# Changing the interface of a nanobody against a Clostridiaceae transcriptional repressor

The starting design was a nanobody that sat across a helical face and the neighbouring strands of its target, a transcriptional repressor from a Clostridiaceae bacterium. Every structure and every effect on binding described here was computed, not measured.

Target sequence: MKRKAVPRKTQQRQLISKCLHELCHPSAEDVWNCVRKEIPGVNKTTIYRNLRRMVDEGELKCFMTDSGVMLFDSTLDRHYHLRCDKCGKISDIPSALFDRIAEIMQKEKQFKITDYNLTLSGICADCQERANRKTSNPDQDLGS

Starting nanobody: EVQLVESGGGLVQAGGSLRLSCVASGIDDGGYFQAWYRQPPGNERDWVATIFGGEPYLADSVKGRFTVSRDNAKNTLYLQMNSLEPEDTATYYCWDFFDIIWGQGTLVTVSS

A model of the two together, with the target as the first chain:
Amino acid sequence: MKRKAVPRKTQQRQLISKCLHELCHPSAEDVWNCVRKEIPGVNKTTIYRNLRRMVDEGELKCFMTDSGVMLFDSTLDRHYHLRCDKCGKISDIPSALFDRIAEIMQKEKQFKITDYNLTLSGICADCQERANRKTSNPDQDLGS
Amino acid sequence: EVQLVESGGGLVQAGGSLRLSCVASGIDDGGYFQAWYRQPPGNERDWVATIFGGEPYLADSVKGRFTVSRDNAKNTLYLQMNSLEPEDTATYYCWDFFDIIWGQGTLVTVSS
Repeated sequence: MKRKAVPRKTQQRQLISKCLHELCHPSAEDVWNCVRKEIPGVNKTTIYRNLRRMVDEGELKCFMTDSGVMLFDSTLDRHYHLRCDKCGKISDIPSALFDRIAEIMQKEKQFKITDYNLTLSGICADCQERANRKTSNPDQDLGS
Repeated sequence: EVQLVESGGGLVQAGGSLRLSCVASGIDDGGYFQAWYRQPPGNERDWVATIFGGEPYLADSVKGRFTVSRDNAKNTLYLQMNSLEPEDTATYYCWDFFDIIWGQGTLVTVSS
């Protein structure tokens, strides 16, 4: 173990991602402290460079607080889609709904979701409104 | 040993300009993540600007008037202050996020 080199960039980036998912809006220092639990010799500059790269690539957001602390947010839009069966319109599902599902899965199965792609099919509000206008006179079995 | 030394402060009339410098020595990260803060007389320290990986971030109160930049060859962080107002009067400090260290500060006084 004395000759153990700093893990390759891919391994370091994966550990940074793990830390980002475990922490709530961490600072760069919070991420560094989390990563060094696994890689004690990791350089802060390496962490900062990876965080910058992840922001540049669109995997991560950063923002400054009023007090000048830079925080990172890994809760970028996950691929939650609603697809209308009538018009084909695709809309996004609020990420808060997924957060509830993830909490249930972690509690019930001790299963950490790392990625997903979810598309739900249904009828959008506009198409529902059009169907309601058409059925205002007769009782029509238009729902399936 | 890590040291940050600010310079460039002074007395200037409102509407004037100043350029502050922060020379770093012994910085391990090459100044990748540094900031300017200011402490007005009798008040708390306020964030002014940050450089992170070459990208500038500015507080709302100074956007459009101040610019933060870095010369990596000189290991120097700059704050260009234009259109100065009396409320910009403060001691300006350089901060390094990696080494968690402040400079001594440089006083800027803006007279009306």

Numbering runs sequentially along each chain, with no antibody scheme. The nanobody's CDR1 and CDR3 met the helical face around target Lys44, Thr45, Tyr48 and Arg49. CDR2 lay between target Arg52 and a nonpolar patch formed by Cys62, Met64, Met70 and Phe72, while framework Tyr37 and Trp47 reached the turn around target Gly68. Each variant was made from, and compared with, the best design so far, called the incumbent. All changes were to the nanobody.

## Tyr57 to Trp

Tyr57, in CDR2, hydrogen-bonded to target Arg52 and rested against Cys62, Met64 and Met70. With Trp there, predicted affinity decreased. The variant could not be placed reliably on the target. Trp is bulkier and has no hydroxyl, so it may have suited neither the space nor the arginine.

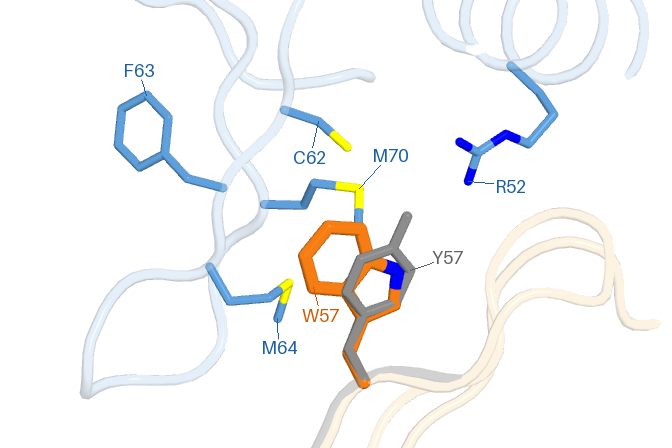
Tyr57 to Trp, overlaid on the incumbent's pose near target Arg52, Cys62, Met64 and Met70, with the old side chain gray, the new one orange and target residues blue. Throughout, dashed lines are the polar contacts of just the one model drawn; some don't hold up in repeat predictions, and the text doesn't count them.

## Gly53 to Asp

Gly53, also in CDR2, only grazed target Arg52. The Asp variant came out far behind in the prediction, and its binding position was uncertain. A carboxylate might seem a natural partner for arginine, but the loop may have needed glycine's small size or backbone freedom.

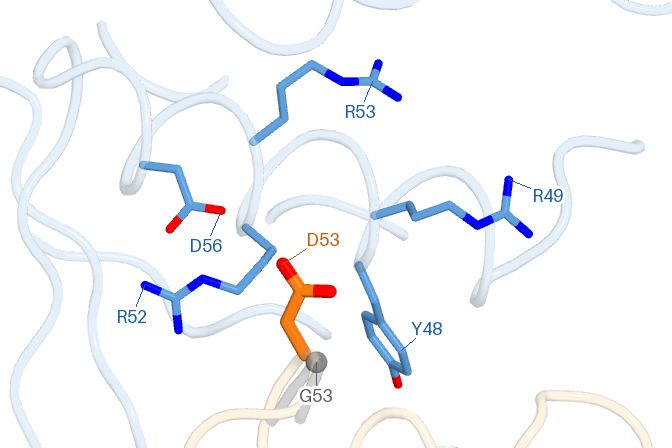
Gly53 to Asp, overlaid on the incumbent's pose near target Arg49, Arg52 and Asp56.

## Gly53 to Thr

The same glycine, at the edge of target Arg52, was changed to uncharged Thr. This variant was expected to be a weaker binder, and again no dependable placement emerged. The penalty was smaller than with Asp, but it suggested that charge was not the whole difficulty.

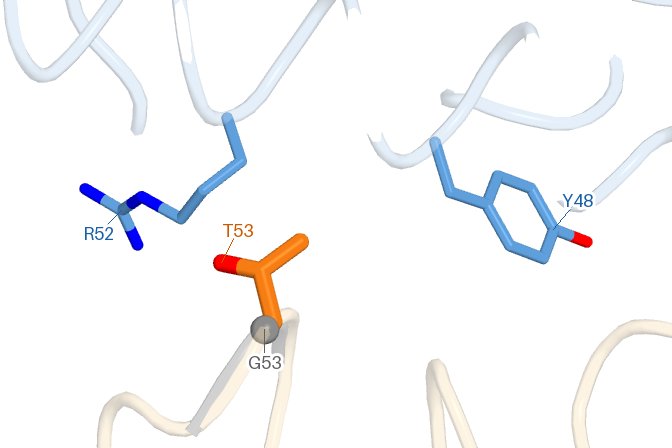
Gly53 to Thr, overlaid on the incumbent's pose beside target Tyr48 and Arg52.

## Phe98 to Leu

In CDR3, Phe98 lay against target Lys44 and Tyr48, and its backbone hydrogen-bonded to Lys44. Leu increased predicted affinity, and the variant became the incumbent. The new side chain touched target Lys44 and Thr45. A smaller, more flexible group may have fitted against this helix more easily than a rigid ring.

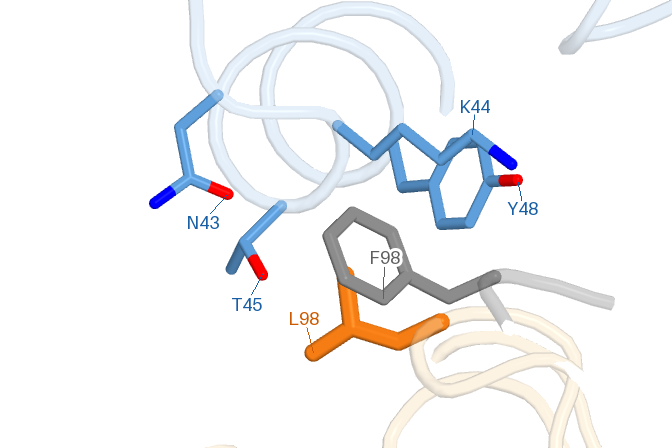
Phe98 to Leu beside target Lys44, Thr45 and Tyr48.

## Phe52 to Ile

Phe52 of CDR2 nestled among target Tyr48, Leu51, Arg52, Met70 and Phe72, with a backbone hydrogen bond to Arg52. Changing it to Ile caused a large decrease in predicted affinity and left the complex without a credible arrangement. Although hydrophobic, the short, branched Ile probably could not cover the surface that the flat ring spanned.

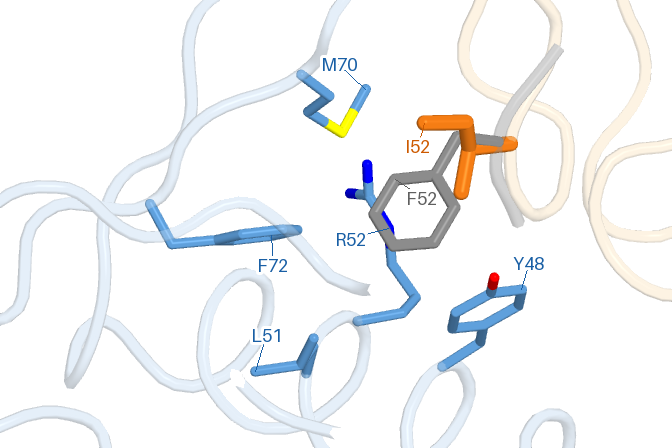
Phe52 to Ile, overlaid on the incumbent's pose among target Tyr48, Leu51, Arg52, Met70 and Phe72.

## Glu55 to His

Glu55, in CDR2, leaned against target Arg52. The His variant came out ahead in the prediction and was carried forward. His touched the same arginine, so the contacts did not explain the gain.

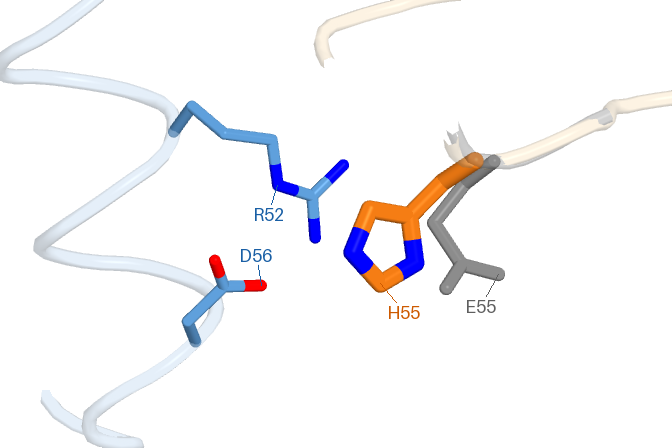
Glu55 to His near target Arg52 and Asp56.

## Phe97 to Tyr and Ile100 to Glu

Two CDR3 residues were changed together: Phe97, which brushed target Lys44, Tyr48 and Gly68, and Ile100, which brushed Lys44. The variant was expected to be a stronger binder, and both changes entered the incumbent.

Tyr97 hydrogen-bonded to the backbone of target Gly68. Glu100 formed a salt bridge with target Lys44, although it also approached the negative charge of target Glu29. Marginal contacts had become specific polar ones, a plausible source of the gain, but neither change could be credited alone.

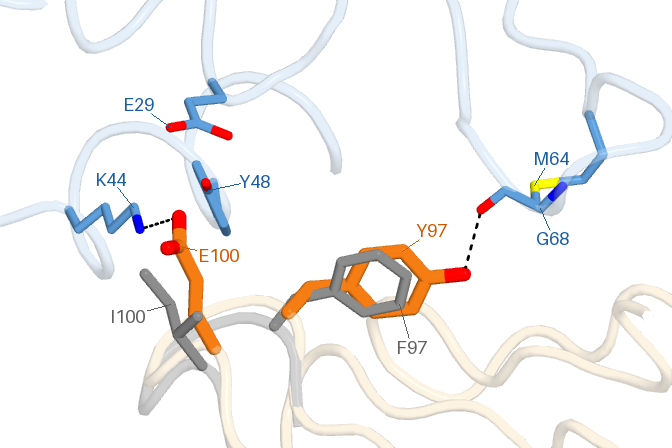
Phe97 to Tyr and Ile100 to Glu, with target Glu29, Lys44, Tyr48 and Gly68.

## Tyr32 to Trp and Leu98 to Thr

Tyr32 of CDR1 rested on target Arg49 and Arg52. Leu98 by now touched target Lys44, Thr45 and Tyr48, with a backbone hydrogen bond to Lys44. With Trp and Thr in their places, predicted affinity decreased sharply.

The nanobody moved on the target. Trp32 kept only target Arg52, and Thr98 merely skimmed Thr45. Other contacts formed, but hydrogen bonds to target Ser67 and Arg52 disappeared, and nanobody Asp60 neared the like-charged target Asp66. Either change, or both, could have unsettled the fit.

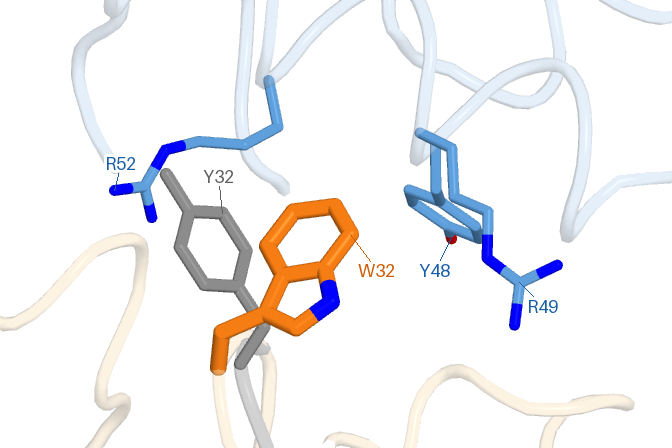
Tyr32 to Trp near target Tyr48, Arg49 and Arg52, with the old nanobody overlaid on the new pose.

## Gly31 to Asp

Gly31, in CDR1, had no consistent contact with the target. With Asp there, the variant came out behind in the prediction. Asp31 did form salt bridges with target Arg49 and Arg52, but nanobody Tyr32 lost both arginines, and Phe52 lost its backbone bond to target Arg52. The new charge pairs apparently displaced interactions worth more than they were.

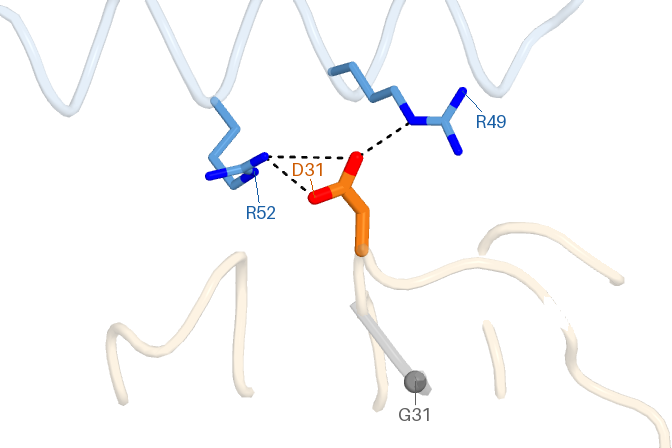
Gly31 to Asp beside target Arg49 and Arg52, with the old nanobody overlaid on the new pose.

## Tyr57 to Leu

Tyr57, which linked target Arg52 to Cys62, Met64 and Met70, was changed to Leu. A much weaker binder was expected. Leu57 reached only target Met64, and a new contact between nanobody Phe52 and target Leu51 did not compensate. Hydrophobicity alone seemed insufficient without the ring's reach and its hydroxyl.

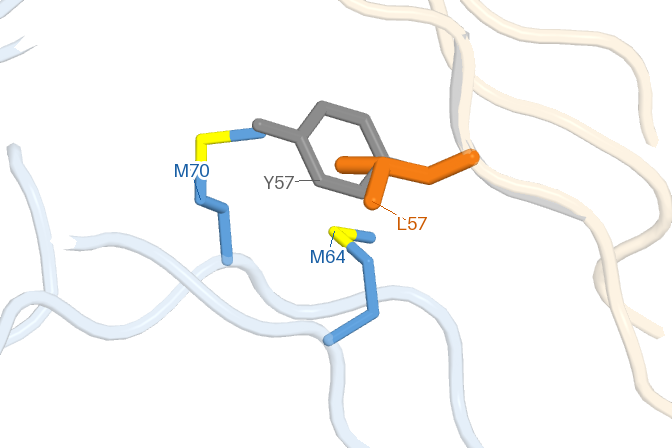
Tyr57 to Leu near target Met64 and Met70, with the old nanobody overlaid on the new pose.

## Asp29 to Asn

In the incumbent, Asp29 of CDR1 only lightly touched target Thr45 and Arg49. Asn left predicted affinity essentially unchanged, and Asp was retained. Asn29 made the same faint contacts, although nanobody Phe52 lost its backbone bond to target Arg52. The charge at this peripheral position appeared to matter little.

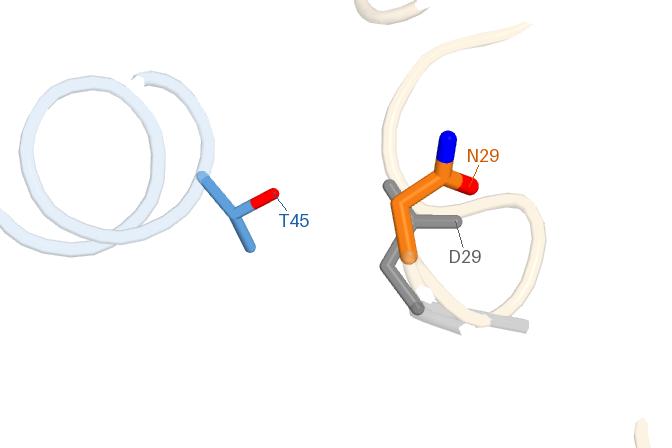
Asp29 to Asn beside target Thr45, with the old nanobody overlaid on the new pose.

## Tyr57 to Lys

Lys replaced Tyr57, with its hydrogen bond to target Arg52 and its contacts with Cys62, Met64 and Met70. The variant fell far behind in the prediction. Lys57 still lay along target Cys62 and Met64 but lost Met70 and the hydrogen bond. A slender, positively charged chain was probably a poor match for a nonpolar patch bordered by arginine.

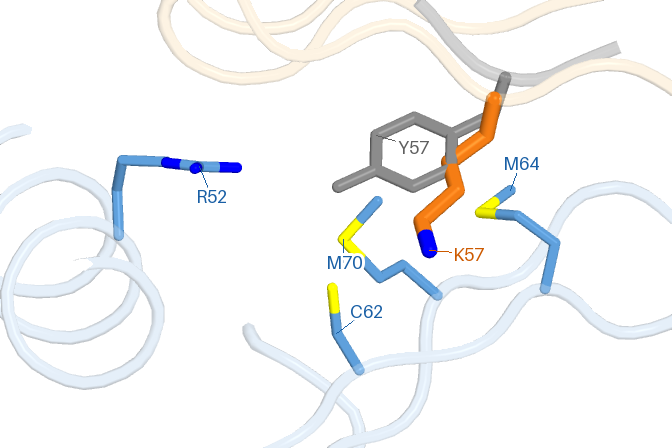
Tyr57 to Lys among target Arg52, Cys62, Met64 and Met70.

## His55 to Glu

His55, resting against target Arg52, was changed back to Glu. The two designs came out about level in the prediction, and His stayed. Glu touched the same arginine. The earlier advantage of His thus did not reappear alongside Tyr97 and Glu100, suggesting a weak or context-dependent preference.

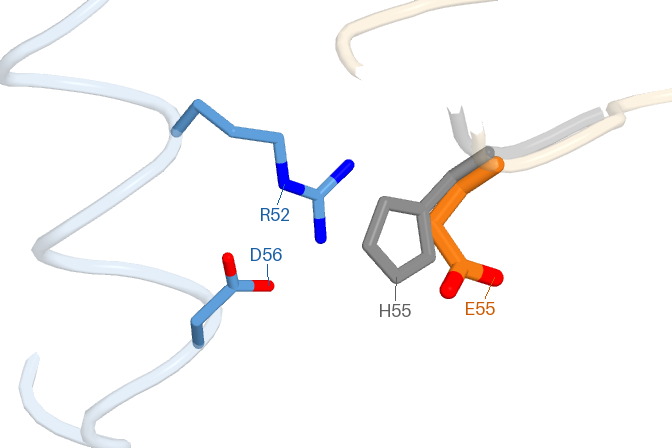
His55 to Glu near target Arg52 and Asp56.

## Leu98 to Gln

Leu98, with its backbone bond to target Lys44 and contacts with Lys44, Thr45 and Tyr48, was changed to Gln. Predicted affinity hardly moved, and the incumbent kept Leu.

Gln98 made no lasting contact, but neighbouring Tyr97 now touched target Lys44 and hydrogen-bonded to it and to Thr45. Elsewhere, bonds to target Ser67 and Arg52 and a contact with Cys62 were lost. CDR3 seemed able to hold this helix in more than one way.

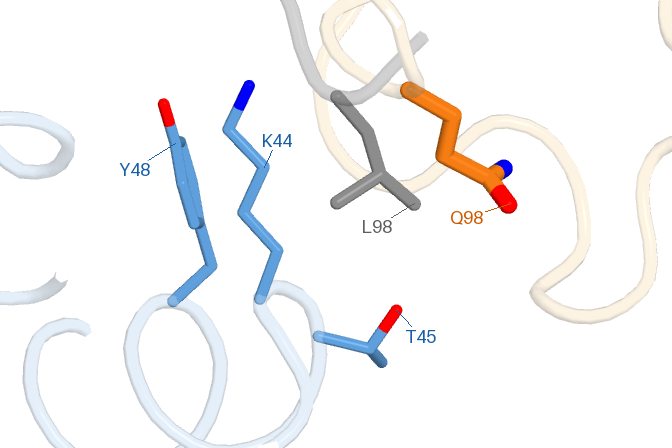
Leu98 to Gln beside target Lys44, Thr45 and Tyr48.

## Gly53 to Asn and Tyr57 to Arg

This variant changed both Gly53, at the edge of target Arg52, and Tyr57, which bonded to that arginine and covered the nonpolar patch. Predicted affinity decreased greatly, and no trustworthy binding position was found. The effects could not be separated, though both positions had already tolerated change poorly.

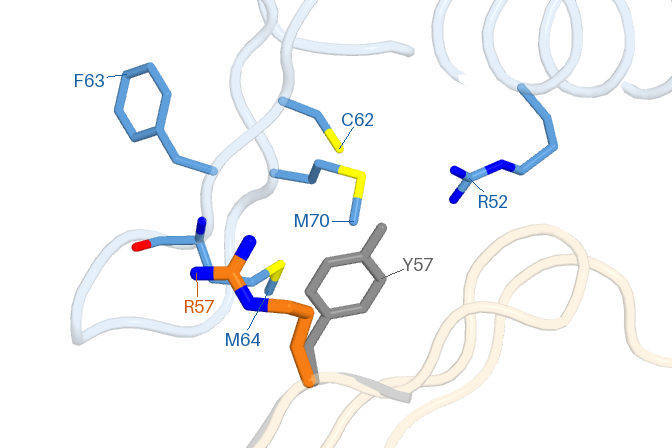
Tyr57 to Arg, overlaid on the incumbent's pose near target Arg52, Cys62, Met64 and Met70.

## Asp29 to Leu and Tyr32 to Leu

Leu replaced both Asp29, which skimmed target Thr45 and Arg49, and Tyr32, which lay against Arg49 and Arg52. The variant was expected to be a weaker binder.

Leu29 had no stable contact, while Leu32 still touched both arginines. Target Arg52 gained a bond to the backbone of nanobody Gly31 but lost its hydrogen bonds to Phe52 and Tyr57 and its contact with His55. This looser hold by CDR2 may explain the decline, whichever change caused it.

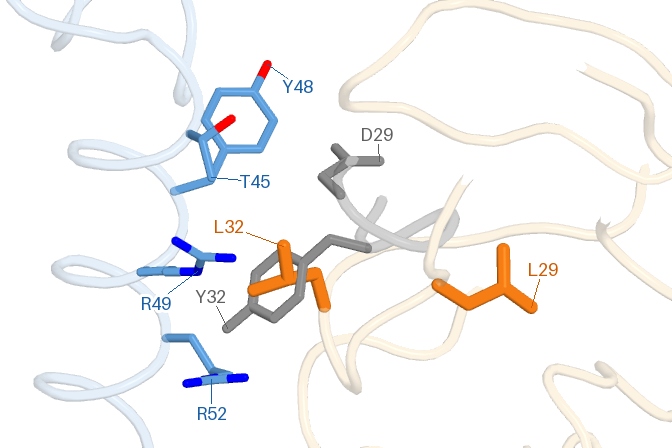
Asp29 to Leu and Tyr32 to Leu, with target Thr45, Tyr48, Arg49 and Arg52.

## Asp29 to Ile and Phe52 to Tyr

The peripheral Asp29 was changed together with Phe52, which touched target Arg52, Met70 and Phe72 and bonded to Arg52 through its backbone. The pair came out behind in the prediction.

Tyr52 kept those interactions and added hydrogen bonds to the target backbone at Tyr48 and Arg52. However, Ile29 did not engage the target, nanobody Tyr57 lost target Cys62, and nanobody Asp60 approached target Asp66. Burying a hydroxyl or exposing Ile might each have been costly.

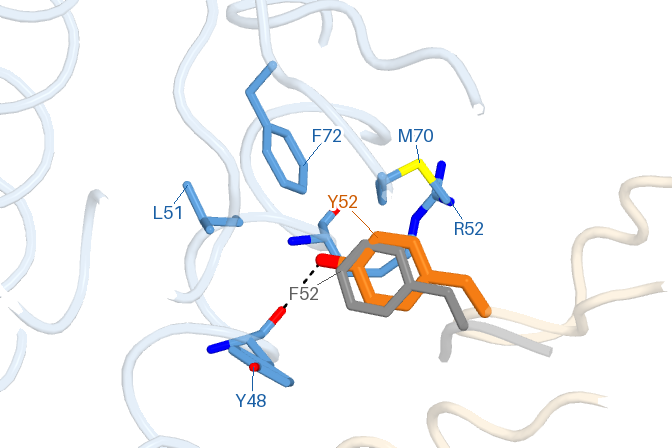
Phe52 to Tyr among target Tyr48, Leu51, Arg52, Met70 and Phe72.

## Gly53 to Ser

Gly53, in glancing contact with target Arg52, was changed to Ser. Predicted affinity decreased. Ser53 hydrogen-bonded to target Arg52 and Asp56, and nanobody Trp47 reached target Asp66. Yet target Arg52 lost nanobody His55 and its bond to the Phe52 backbone, and target Arg49 lost nanobody Tyr32. Even a small side chain here seemed to disturb its neighbours.

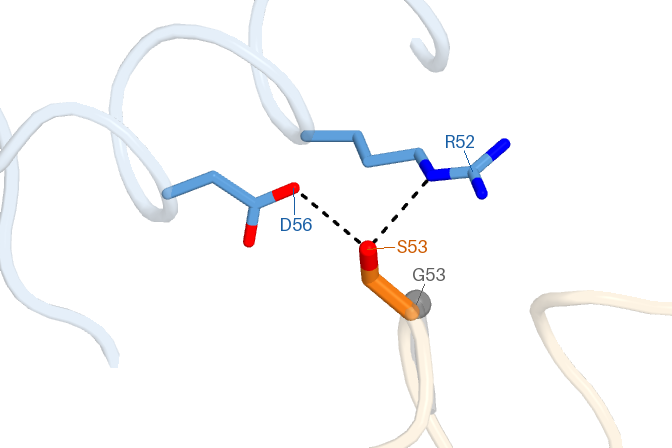
Gly53 to Ser beside target Arg52 and Asp56, with the old nanobody overlaid on the new pose.

## The resulting design

The best design carried Glu55 to His, Phe97 to Tyr, Phe98 to Leu and Ile100 to Glu. It came out far ahead of the starting design in the prediction, although its modelled interface was only moderately certain.

Final nanobody: EVQLVESGGGLVQAGGSLRLSCVASGIDDGGYFQAWYRQPPGNERDWVATIFGGHPYLADSVKGRFTVSRDNAKNTLYLQMNSLEPEDTATYYCWDYLDEIWGQGTLVTVSS

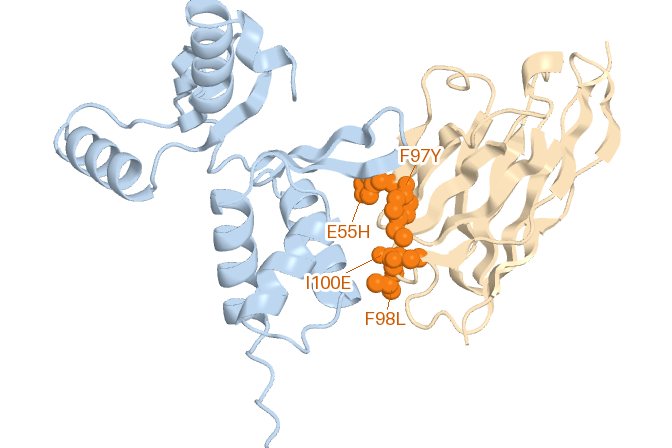
The whole final complex, with the target pale blue, the nanobody pale orange and the side chains that differ from the start as orange spheres.

## What this target wants from a binder

The predictions favor an aromatic centre in CDR2: Phe52 against target Arg52, Met70 and Phe72, and Tyr57 covering target Cys62, Met64 and Met70 while hydrogen-bonding to Arg52. Between them, they favor Gly at position 53, whereas position 55 accepts His or Glu. Nanobody Tyr32 rests on the two target arginines, Phe33 on target Tyr48 and Met70, and Tyr37 and Trp47 hold the turn around target Ser67, although none of these four was changed alone.

In CDR3, the predictions favor Tyr97 and Glu100 as a pair, offering a hydroxyl to the backbone of target Gly68 and a negative charge to target Lys44. At position 98 they prefer Leu to Phe, with Gln comparable to Leu.

They disfavor a side chain at position 53, Ile at 52, Asp at 31 and every replacement tried for Tyr57. Above all, they argue against adding hydrogen bonds or salt bridges to target Arg52 at the expense of the contacts already surrounding it.